# An antibody Fv against the TRAM domain of RimO

The target is the TRAM domain of the ribosomal protein uS12 methylthiotransferase RimO from Rhodopseudomonas palustris.

Target sequence: KRKVGTRQQVIIDEAGPNGAKGRSKADAPQIDGHVYLSSRRPLRVGELVTAKIDRADAYDLHGTVAG

Starting Fv: VH: EVQLVESGGGLVQPGGSLRLSCAASGFTLSKGLTNWVRQAPGKGLEWVGEISATRFGSTTHYAESVKGRFTISRDDSKNSLYLQMNSLKTEDTAVYYCARLGGGRGSSGRPVYDEAPWGQGTTVTVSS VL: DIVMTQTPLSLSVTPGQPASISCKSSQSRVGFFASKFLNWVLQKPGQSPQRLIYEASNRDSGVPDRFSGSGSGTDFTLKISRVEAEDVGVYYCMQGFRGPTFGQGTKLEIK

Structure prediction before any mutation:
């Protein structure tokens, strides 16, 4: 399924000052692959965010937190 | 043995078109992200664009310097990647490489290092 | 847009001596996972580029252990503990988050 160019709900697994690593809410828990996000605001582990996905590498998605 | 082999380079006039090919062997292009990278004479490496794996929709992205002029495609039956170059400019003169620039991971979340092959390059000269 | 700045742009090293190359990213937003997407590439004279280091610090297969990468956030370093004649070439850092960007390259020569 095409995911680049879409907005996805992402559950944050790890967070830093300006970015996060998470998993898409739409994906099954066993599916390999993470979503790496840049963010203008601090995020918290466990937070559900909306992200715009703008790139896919071999296994992972890249994007930006919306809002 | 994984291998990428570029072809199709040559001499072309400004405003012309050229199509480059990249044949892959030893691995399946459609399962990963593959890139075009170029190097002007005496200069550094410049990313040109990419095409994502089929499971991600084979989406393409391009450097601003080539957007609207270059198109990347992949033929899965031939395990080959293409770069269609239109409206060529003298600043497009370069050696063009196809390459895999980064790796992926396995289903367990453990790092799985994929090979990162580069082809030998094919030379494009855009000159009057 | 992300700019990757390498220093120095050129260095000349006596065989057996160490060398160090710095790579700095203009993008601070992803510093916490930036190392995941940071690679080092070497282009030897007359050859195609080849990846040396992936994820900032992991050597590719066949890369001698005298090469080591380190760093996080916006600052990354490639070190060669003892330079050999075969190490000559141009070294590039490259970041891969949201699209590849190369540094300008660092030319390593033997003096």
């Amino acid at each position: 399924k095409r995911k680049v160019g879409t907005r996805q709900q992402v559950i944050i697994d790890e967070a830093g000052p300006n970015g996060a690593k998470g998993r898409s809410k739409a994906d099954a828990p066993q599916i390999d692959g993470h979503v790496y996000l840049s963010s203008r605001r601090p995020l918290r582990v466990g937070e559900l965010v909306t992200a715009k996905i703008d790139r896919a590498d071999a296994y992972d998605l890249h994007g930006t937190v919306a809002g | 043995e994984v291998q990428l082999v570029e072809s199709g380079g040559g001499l072309v006039q400004p405003g012309g078109s050229l199509r480059l090919s990249c044949a892959a062997s030893g691995f399946t292009l459609s399962k990963g992200l593959t890139n075009w990278v170029r190097q002007a004479p005496g200069k550094g490496l410049e990313w040109v664009g990419e095409i994502s794996a089929t499971r991600f929709g084979s989406t393409t992205h391009y450097a601003e310097s080539v957007k609207g002029r270059f198109t990347i495609s992949r033929d899965d039956s031939k395990n080959s990647l293409y770069l269609q170059m239109n409206s060529l400019k003298t600043e497009d003169t370069a050696v063009y490489y196809c390459a895999r620039l980064g790796g992926g991971r396995g289903s367990s979340g453990r790092p799985v290092y994929d090979e990162a092959p580069w082809g030998q390059g094919t030379t494009v000269t855009v000159s009057s | 847009d992300i700019v990757m700045t390498q220093t120095p742009l050129s260095l000349s090293v006596t065989p057996g001596q160490p060398a160090s190359i710095s790579c700095k990213s203009s993008q601070s937003r992803v510093g916490f996972f930036a190392s995941k997407f940071l690679n080092w590439v070497l282009q030897k004279p007359g050859q195609s580029p080849q990846r040396l280091i992936y994820e900032a610090s992991n050597r590719d297969s066949g890369v001698p252990d005298r090469f080591s990468g380190s760093g996080s956030g916006t600052d990354f370093t490639l070190k060669i503990s003892r330079v050999e004649a075969e190490d000559v070439g141009v070294y590039y850092c490259m970041q891969g988050f949201r699209g590849p960007t190369f540094g300008q390259g660092t030319k390593l020569e033997i003096k």

Numbering is sequential along each chain and follows no antibody scheme. Binder residues are marked VH or VL, and unmarked residues belong to the target. All structures and outcomes here are computed predictions, not experimental measurements.

At the starting site, VL Phe32, VL Phe33, VL Phe37 and VL Phe97 cover target strands that include Gly19, Ala20, Tyr36 and His62. The VH loops meet the Ala56–Leu61 segment and the N-terminal residues. Salt bridges join VH Glu50 to target Arg55 and VL Arg98 to target Asp54. Each mutant is made from the best design so far, called the template.

## The VH loops and the Ala56–Leu61 segment

The first mutant has proline in place of VH Gly103. Next to the template, it is predicted to bind about equally well. The glycine, in CDR-H3, has no stable target contact, and the proline only grazes Ala58. Other loop residues gain contacts with Tyr59 while VH Ser107 leaves Asp32, perhaps an even exchange. The mutation is not kept.

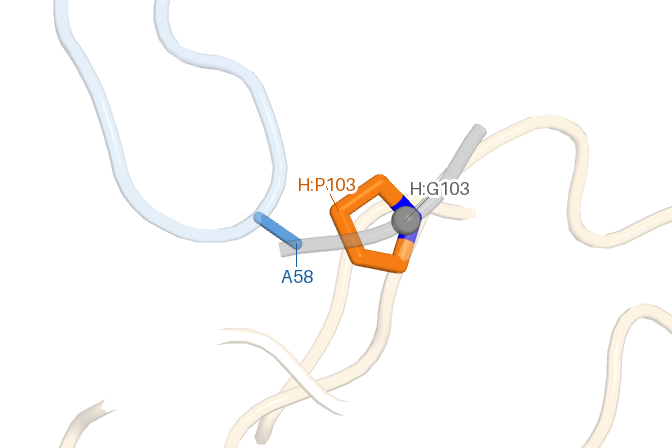
Proline in place of VH Gly103 near target Ala58, with the old side chain gray, the new one orange and target residues blue. Dashes in these pictures mark polar contacts in a single prediction; a bond that most other predictions lack is treated as absent in the text.

Introduced together, leucine in place of VH Arg55, glutamate in place of VH Arg105, methionine in place of VL Lys36 and histidine in place of VL Phe97 are a large setback for predicted binding. In the template, VH Arg55 hydrogen-bonds to the backbone of Lys1 and Ala58, VL Lys36 lies against Tyr36, and VL Phe97 covers Tyr36, Leu37 and His62. The mutant has no reliable pose. Histidine may be too polar for that patch, and glutamate may be repelled by Asp60, which VH Arg105 brushes.

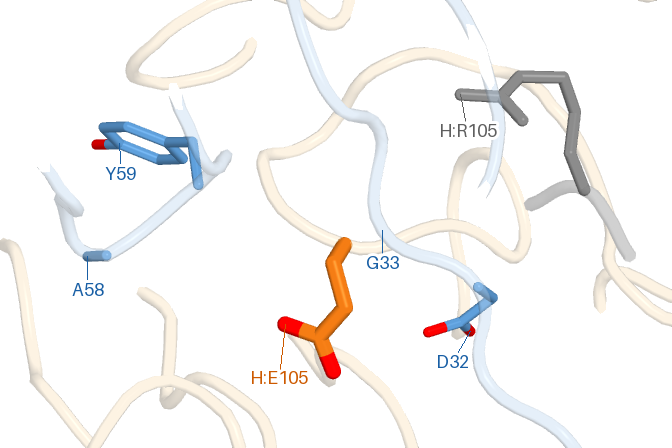
Glutamate in place of VH Arg105, with target Asp32, Gly33, Ala58 and Tyr59 and the old binder overlaid on the new pose.

The next mutant carries glutamate in place of VH Gly32, valine in place of VH Phe56, tyrosine in place of VH Ser107 and tyrosine in place of VL Phe32. Per the model, it probably leaves recognition intact. The pose shifts, with the valine keeping Ala56 and Tyr59 but trading Leu61 for Ala58. VL Tyr32 retains only Gly16 from a broad patch, VH Tyr107 leaves Asp32, and VH Glu32 finds no steady partner. A new salt bridge from VH Arg55 to Asp32 may help offset these losses. The template is unchanged.

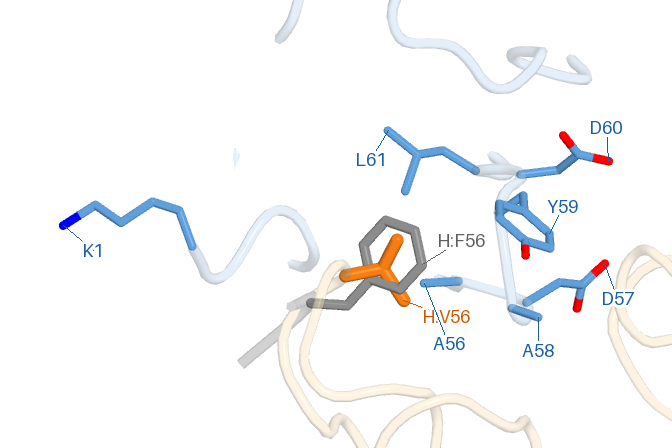
Valine in place of VH Phe56, with target Lys1 and Ala56 through Leu61.

With arginine in place of VH Gly104, predicted binding is likely to be slightly poorer. The glycine lightly touches Tyr59, and the mutant cannot be placed with confidence. The loop may benefit from glycine's flexibility, but the contacts do not settle this.

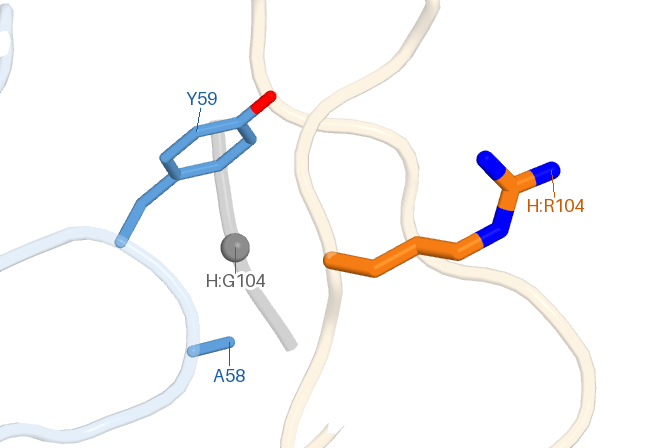
Arginine in place of VH Gly104, with target Ala58 and Tyr59.

Aspartate in place of VH Phe56, lysine in place of VH Gly106, glutamine in place of VL Ser28 and tryptophan in place of VL Gly96 may together render the modelled binder less potent than the template. VH Phe56 rests on Ala56, Tyr59 and Leu61, the VL Gly96 backbone hydrogen-bonds to target Arg55, and the other positions make little contact. No dependable pose emerges. A charge on a largely nonpolar patch and added bulk in CDR-L3 are both plausible costs.

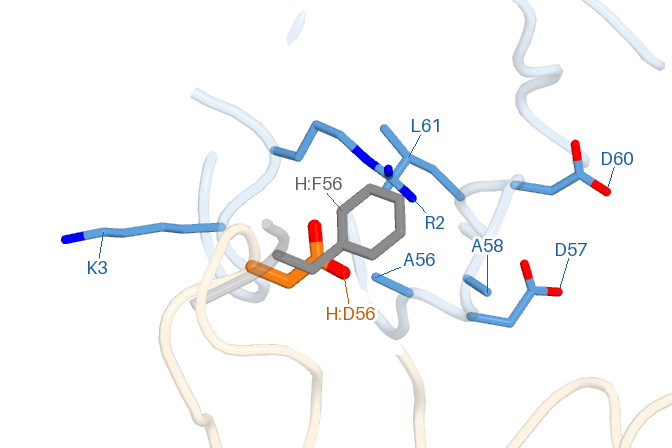
Aspartate in place of VH Phe56, with target residues including Ala56, Asp57, Asp60 and Leu61.

As far as predicted binding goes, alanine in place of VH Leu33 is detrimental. The leucine, in CDR-H1, sits against Asp57. A methyl group would offer less packing in this setting, although the mutant's pose is too uncertain to confirm it.

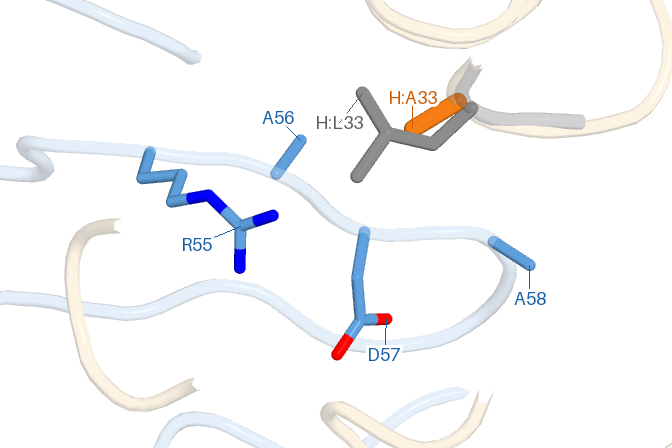
Alanine in place of VH Leu33, with target Arg55 through Ala58.

## The VL aromatic face and neighbouring loops

Next to the template, still the starting Fv, the mutant with tryptophan in place of VL Phe33 is predicted to bind slightly worse. This CDR-L1 phenylalanine lies across Gly19, Ala20, Tyr36 and Leu37. The larger indole may fit there less neatly, but its position is unresolved.

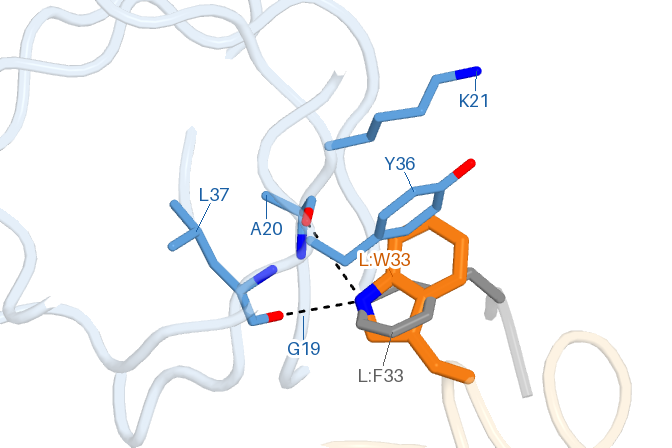
Tryptophan in place of VL Phe33, with target Gly19, Ala20, Lys21, Tyr36 and Leu37.

Introduced together, alanine in place of VH Leu33, proline in place of VH Gly103, proline in place of VL Gly31 and leucine in place of VL Gly96 are a large improvement for predicted binding. Where the glycines had no stable contact, VH Pro103 now presses on Asp57 and VL Pro31 on Asn18 and Ser38. VL Arg29 and VL Val30 gain hydrogen bonds to Asn18. VH Ala33 only skims Ala56 through Ala58, and VL Leu96 brushes His62, giving up the backbone bond to target Arg55.

Alone, the alanine was unfavorable and the VH proline neutral, so their effects appear to depend on context. The smaller side chain may let the proline reach Asp57, and both prolines may stiffen their loops, but no single mutation can be credited. This mutant becomes the template.

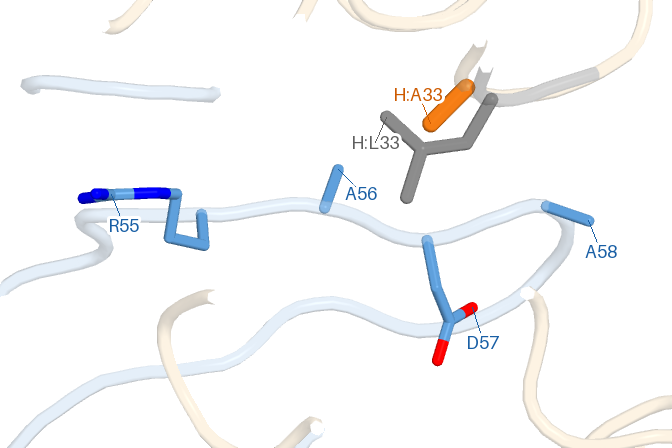
Alanine in place of VH Leu33 in the combined mutant, with target Arg55 through Ala58.

Another mutant combines aspartate in place of VH Gly57, valine in place of VH Gly106, threonine in place of VL Phe32 and valine in place of VL Leu96. Per the model, it probably impairs recognition severely. VL Phe32 spans Glu14 through Pro17, Gly19 and Ala20, with a backbone hydrogen bond to Pro17, whereas the other positions scarcely reach the target. Losing the ring is a reasonable suspect, though it is not tested alone and no trustworthy pose results.

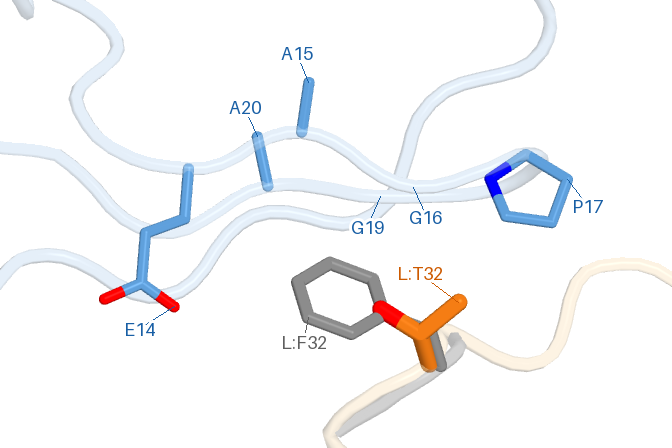
Threonine in place of VL Phe32, with target Glu14 through Pro17, Gly19 and Ala20.

With tryptophan in place of both VH Glu50 and VH Ser107, and tyrosine in place of both VL Phe37 and VL Gly99, binding is expected to be far poorer. The mutations remove the carboxylate paired with target Arg55 and the hydroxyl bonded to the Asp32 backbone. They also add bulk where VL Phe37 meets Tyr36 and His62 and where VL Gly99 approaches target Arg55. Lost polar bonds and crowding could both contribute, but the new geometry is uncertain.

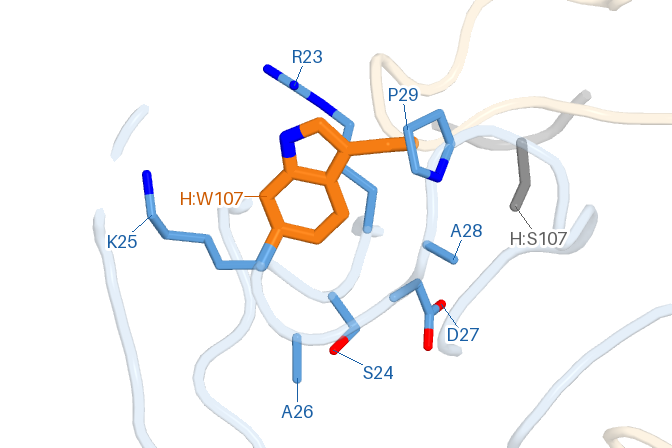
Tryptophan in place of VH Ser107, with target Arg23 through Pro29 and the old binder overlaid on the new pose.

## The N-terminal residues, Tyr36 and Asn18

Glutamine in place of VH Gly57 may render the modelled binder more potent than the template. The glycine, in CDR-H2, hardly reaches Lys1 and Arg2. Glutamine lies against both and hydrogen-bonds to the backbone of Arg2 and Lys3, while VH Arg105 gains a salt bridge to Asp60. A neutral amide plausibly suits this basic stretch because it can engage the main chain without charge repulsion. The mutation is carried forward.

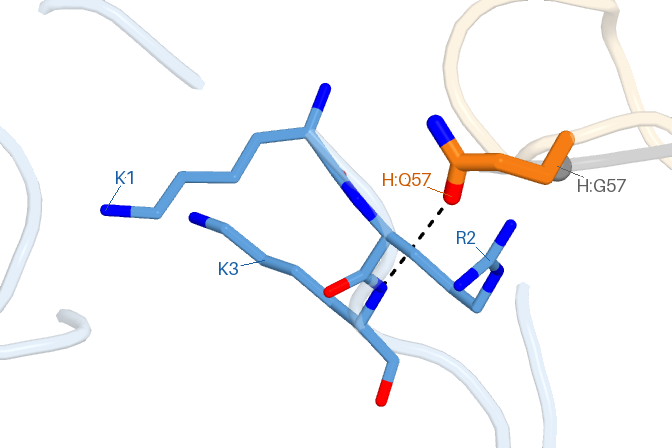
Glutamine in place of VH Gly57, with target Lys1, Arg2 and Lys3.

For predicted binding, tryptophan in place of VL Lys36 is slightly beneficial. Both side chains contact target Tyr36, but the indole probably offers its ring a broader surface. VH Pro111 also reaches Tyr36 and the VH Gly109 backbone bonds to Lys21, while the Asp60 salt bridge and the contact of VL Pro31 with Asn18 disappear. The tryptophan joins the template.

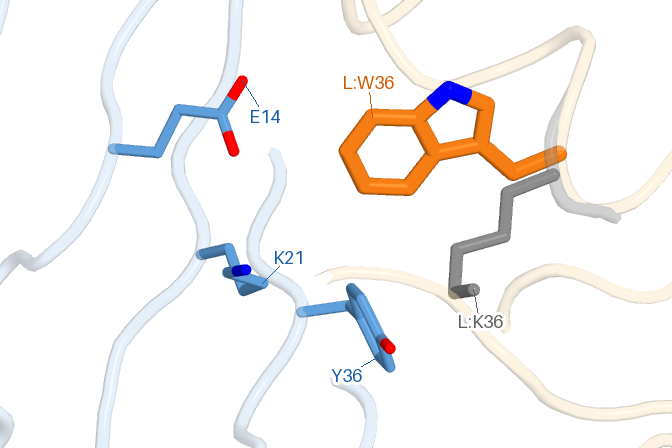
Tryptophan in place of VL Lys36, with target Glu14, Lys21 and Tyr36.

Next to this template, the mutant with isoleucine in place of VL Val30 is predicted to bind equally well. Either residue hydrogen-bonds to Asn18 through its backbone, which may explain why the side chain matters little. Nearby losses, including the bond from VL Arg29 to Asn18, carry no evident cost. Valine is retained.

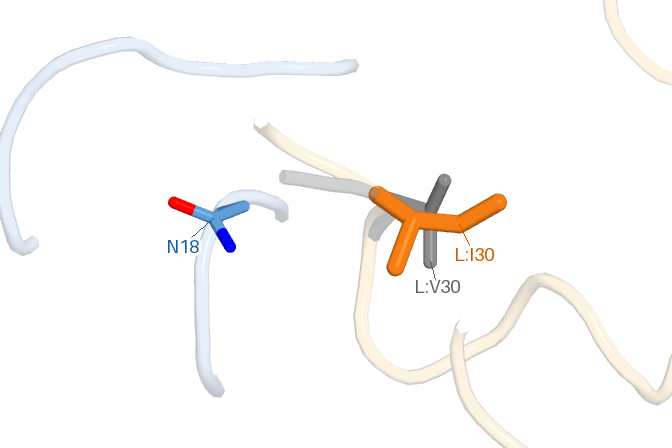
Isoleucine in place of VL Val30, with target Asn18.

## The binder's arginines and CDR-H2

Introduced together, aspartate in place of VH Gly106, asparagine in place of VH Arg110 and phenylalanine in place of both VL Arg29 and VL Arg98 are a large setback for predicted binding. The VH positions touch the target only lightly, but VL Arg29 hydrogen-bonds to Asn18, and VL Arg98 pairs with Asp54 while lying along His62 through Thr64. Phenylalanine can supply neither polar interaction, and the aspartate may be repelled by Asp60. Without a reliable pose, these explanations remain tentative.

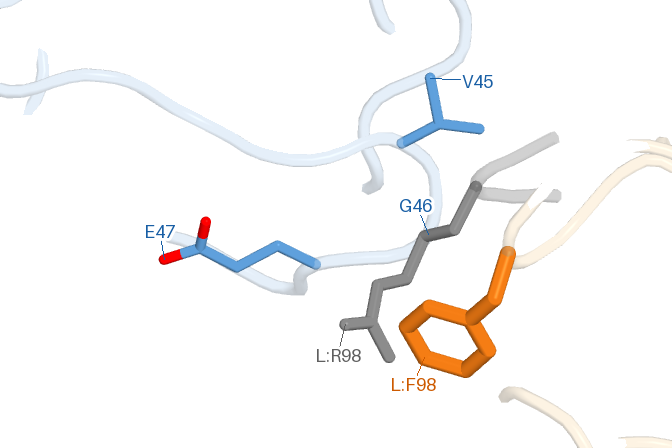
Phenylalanine in place of VL Arg98, with target Val45, Gly46 and Glu47 and the old binder overlaid on the new pose.

The next mutant has alanine in place of VH Arg55, glycine in place of VH Gln57, threonine in place of VH Gly104 and tryptophan in place of VL Arg29. Per the model, it probably impairs recognition greatly. In the template, the arginines engage Tyr59 and Asn18 respectively, the glutamine grazes Lys1 through Lys3, and VH Gly104 skims Ala58 and Tyr59. The mutant has no well-defined pose, and several separate losses may add up.

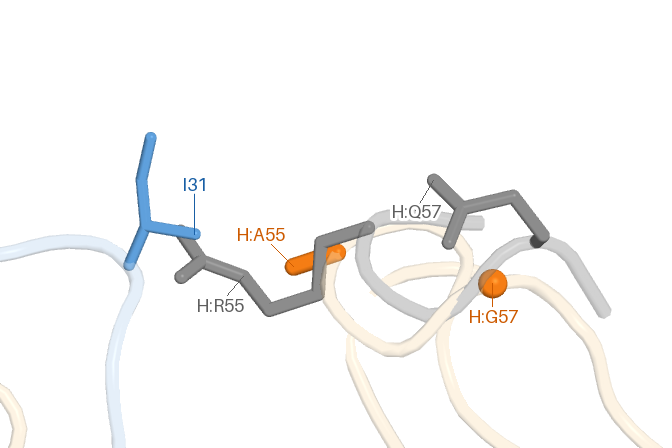
Alanine in place of VH Arg55 and glycine in place of VH Gln57, with target Ile31 and the old binder overlaid on the new pose.

With only glycine in place of VH Gln57, binding is expected to be poorer. In this template the glutamine's contact with the N-terminal residues is slight, as is the glycine's, so direct contacts explain little. The effect may be indirect: despite new hydrogen bonds from VH Arg55, both VH Phe56 and VH Arg105 leave Tyr59, and VH His61 loses its bond to the Asp54 backbone. Glutamine stays.

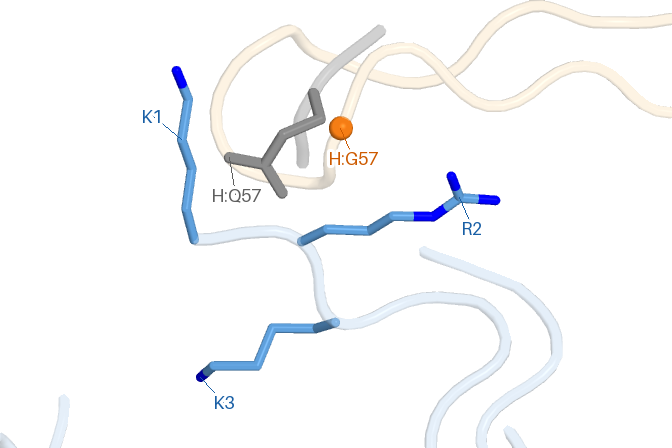
Glycine in place of VH Gln57, with target Lys1, Arg2 and Lys3.

Glycine in place of both VH Gln57 and VH Arg110, lysine in place of VL Arg98 and leucine in place of VL Gly99 may together render the modelled binder far less potent. Although still positive, the lysine lacks the arginine's salt bridge to Asp54, its backbone bonds and its packing along His62 through Thr64. The leucine merely brushes target Arg55, VH Gly110 has no steady contact, and VH Pro103 leaves Asp57. The site may need arginine's reach and flat guanidinium group, but the loss of VH Gln57 is unfavorable alone and probably shares the blame. The template stands.

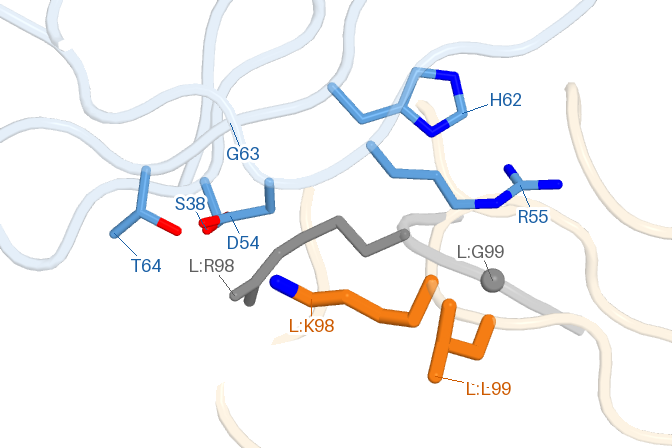
Lysine in place of VL Arg98 and leucine in place of VL Gly99, with target Ser38, Asp54, Arg55 and His62 through Thr64.

## The whole interface

The best design is the template established with VL Trp36, and it is predicted to bind far better than the starting Fv, with a confidently modelled interface. It also carries VH Ala33, VH Gln57, VH Pro103, VL Pro31 and VL Leu96.

Final Fv: VH: EVQLVESGGGLVQPGGSLRLSCAASGFTLSKGATNWVRQAPGKGLEWVGEISATRFQSTTHYAESVKGRFTISRDDSKNSLYLQMNSLKTEDTAVYYCARLGPGRGSSGRPVYDEAPWGQGTTVTVSS VL: DIVMTQTPLSLSVTPGQPASISCKSSQSRVPFFASWFLNWVLQKPGQSPQRLIYEASNRDSGVPDRFSGSGSGTDFTLKISRVEAEDVGVYYCMQLFRGPTFGQGTKLEIK

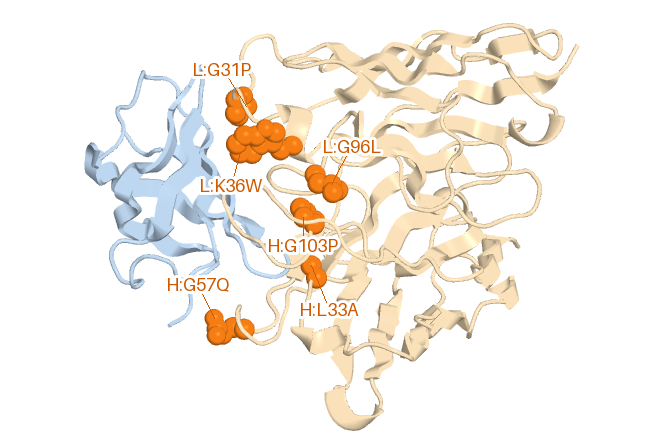
The final complex, with the target pale blue, the binder pale orange and side chains that differ from the start as orange spheres.

The predictions favor aromatic cover of the target's strands. VL Phe32 lies over the Glu14–Ala20 stretch, while VL Phe33, VL Trp36, VL Phe37 and VL Phe97 gather around Tyr36. They also favor matched polar partners: VL Arg98 for Asp54, VH Glu50 for target Arg55 and VL Arg29 for Asn18, although these were changed only in combination. On the VH side, the preferred arrangement has a neutral amide at VH 57 near the N-terminal residues and a nonpolar side chain at VH 56 against Ala56 and Tyr59. Prolines at VH 103 and VL 31, facing Asp57 and Ser38, are favored as a set with VH Ala33 and VL Leu96.

The predictions argue against glycine at VH 57, against alanine at VH 33 on its own and, mildly, against tryptophan at VL 33 or arginine at VH 104. They most strongly disfavor combinations that remove either salt-bridging residue or put a small or polar side chain, such as threonine at VL 32 or histidine at VL 97, into the aromatic face.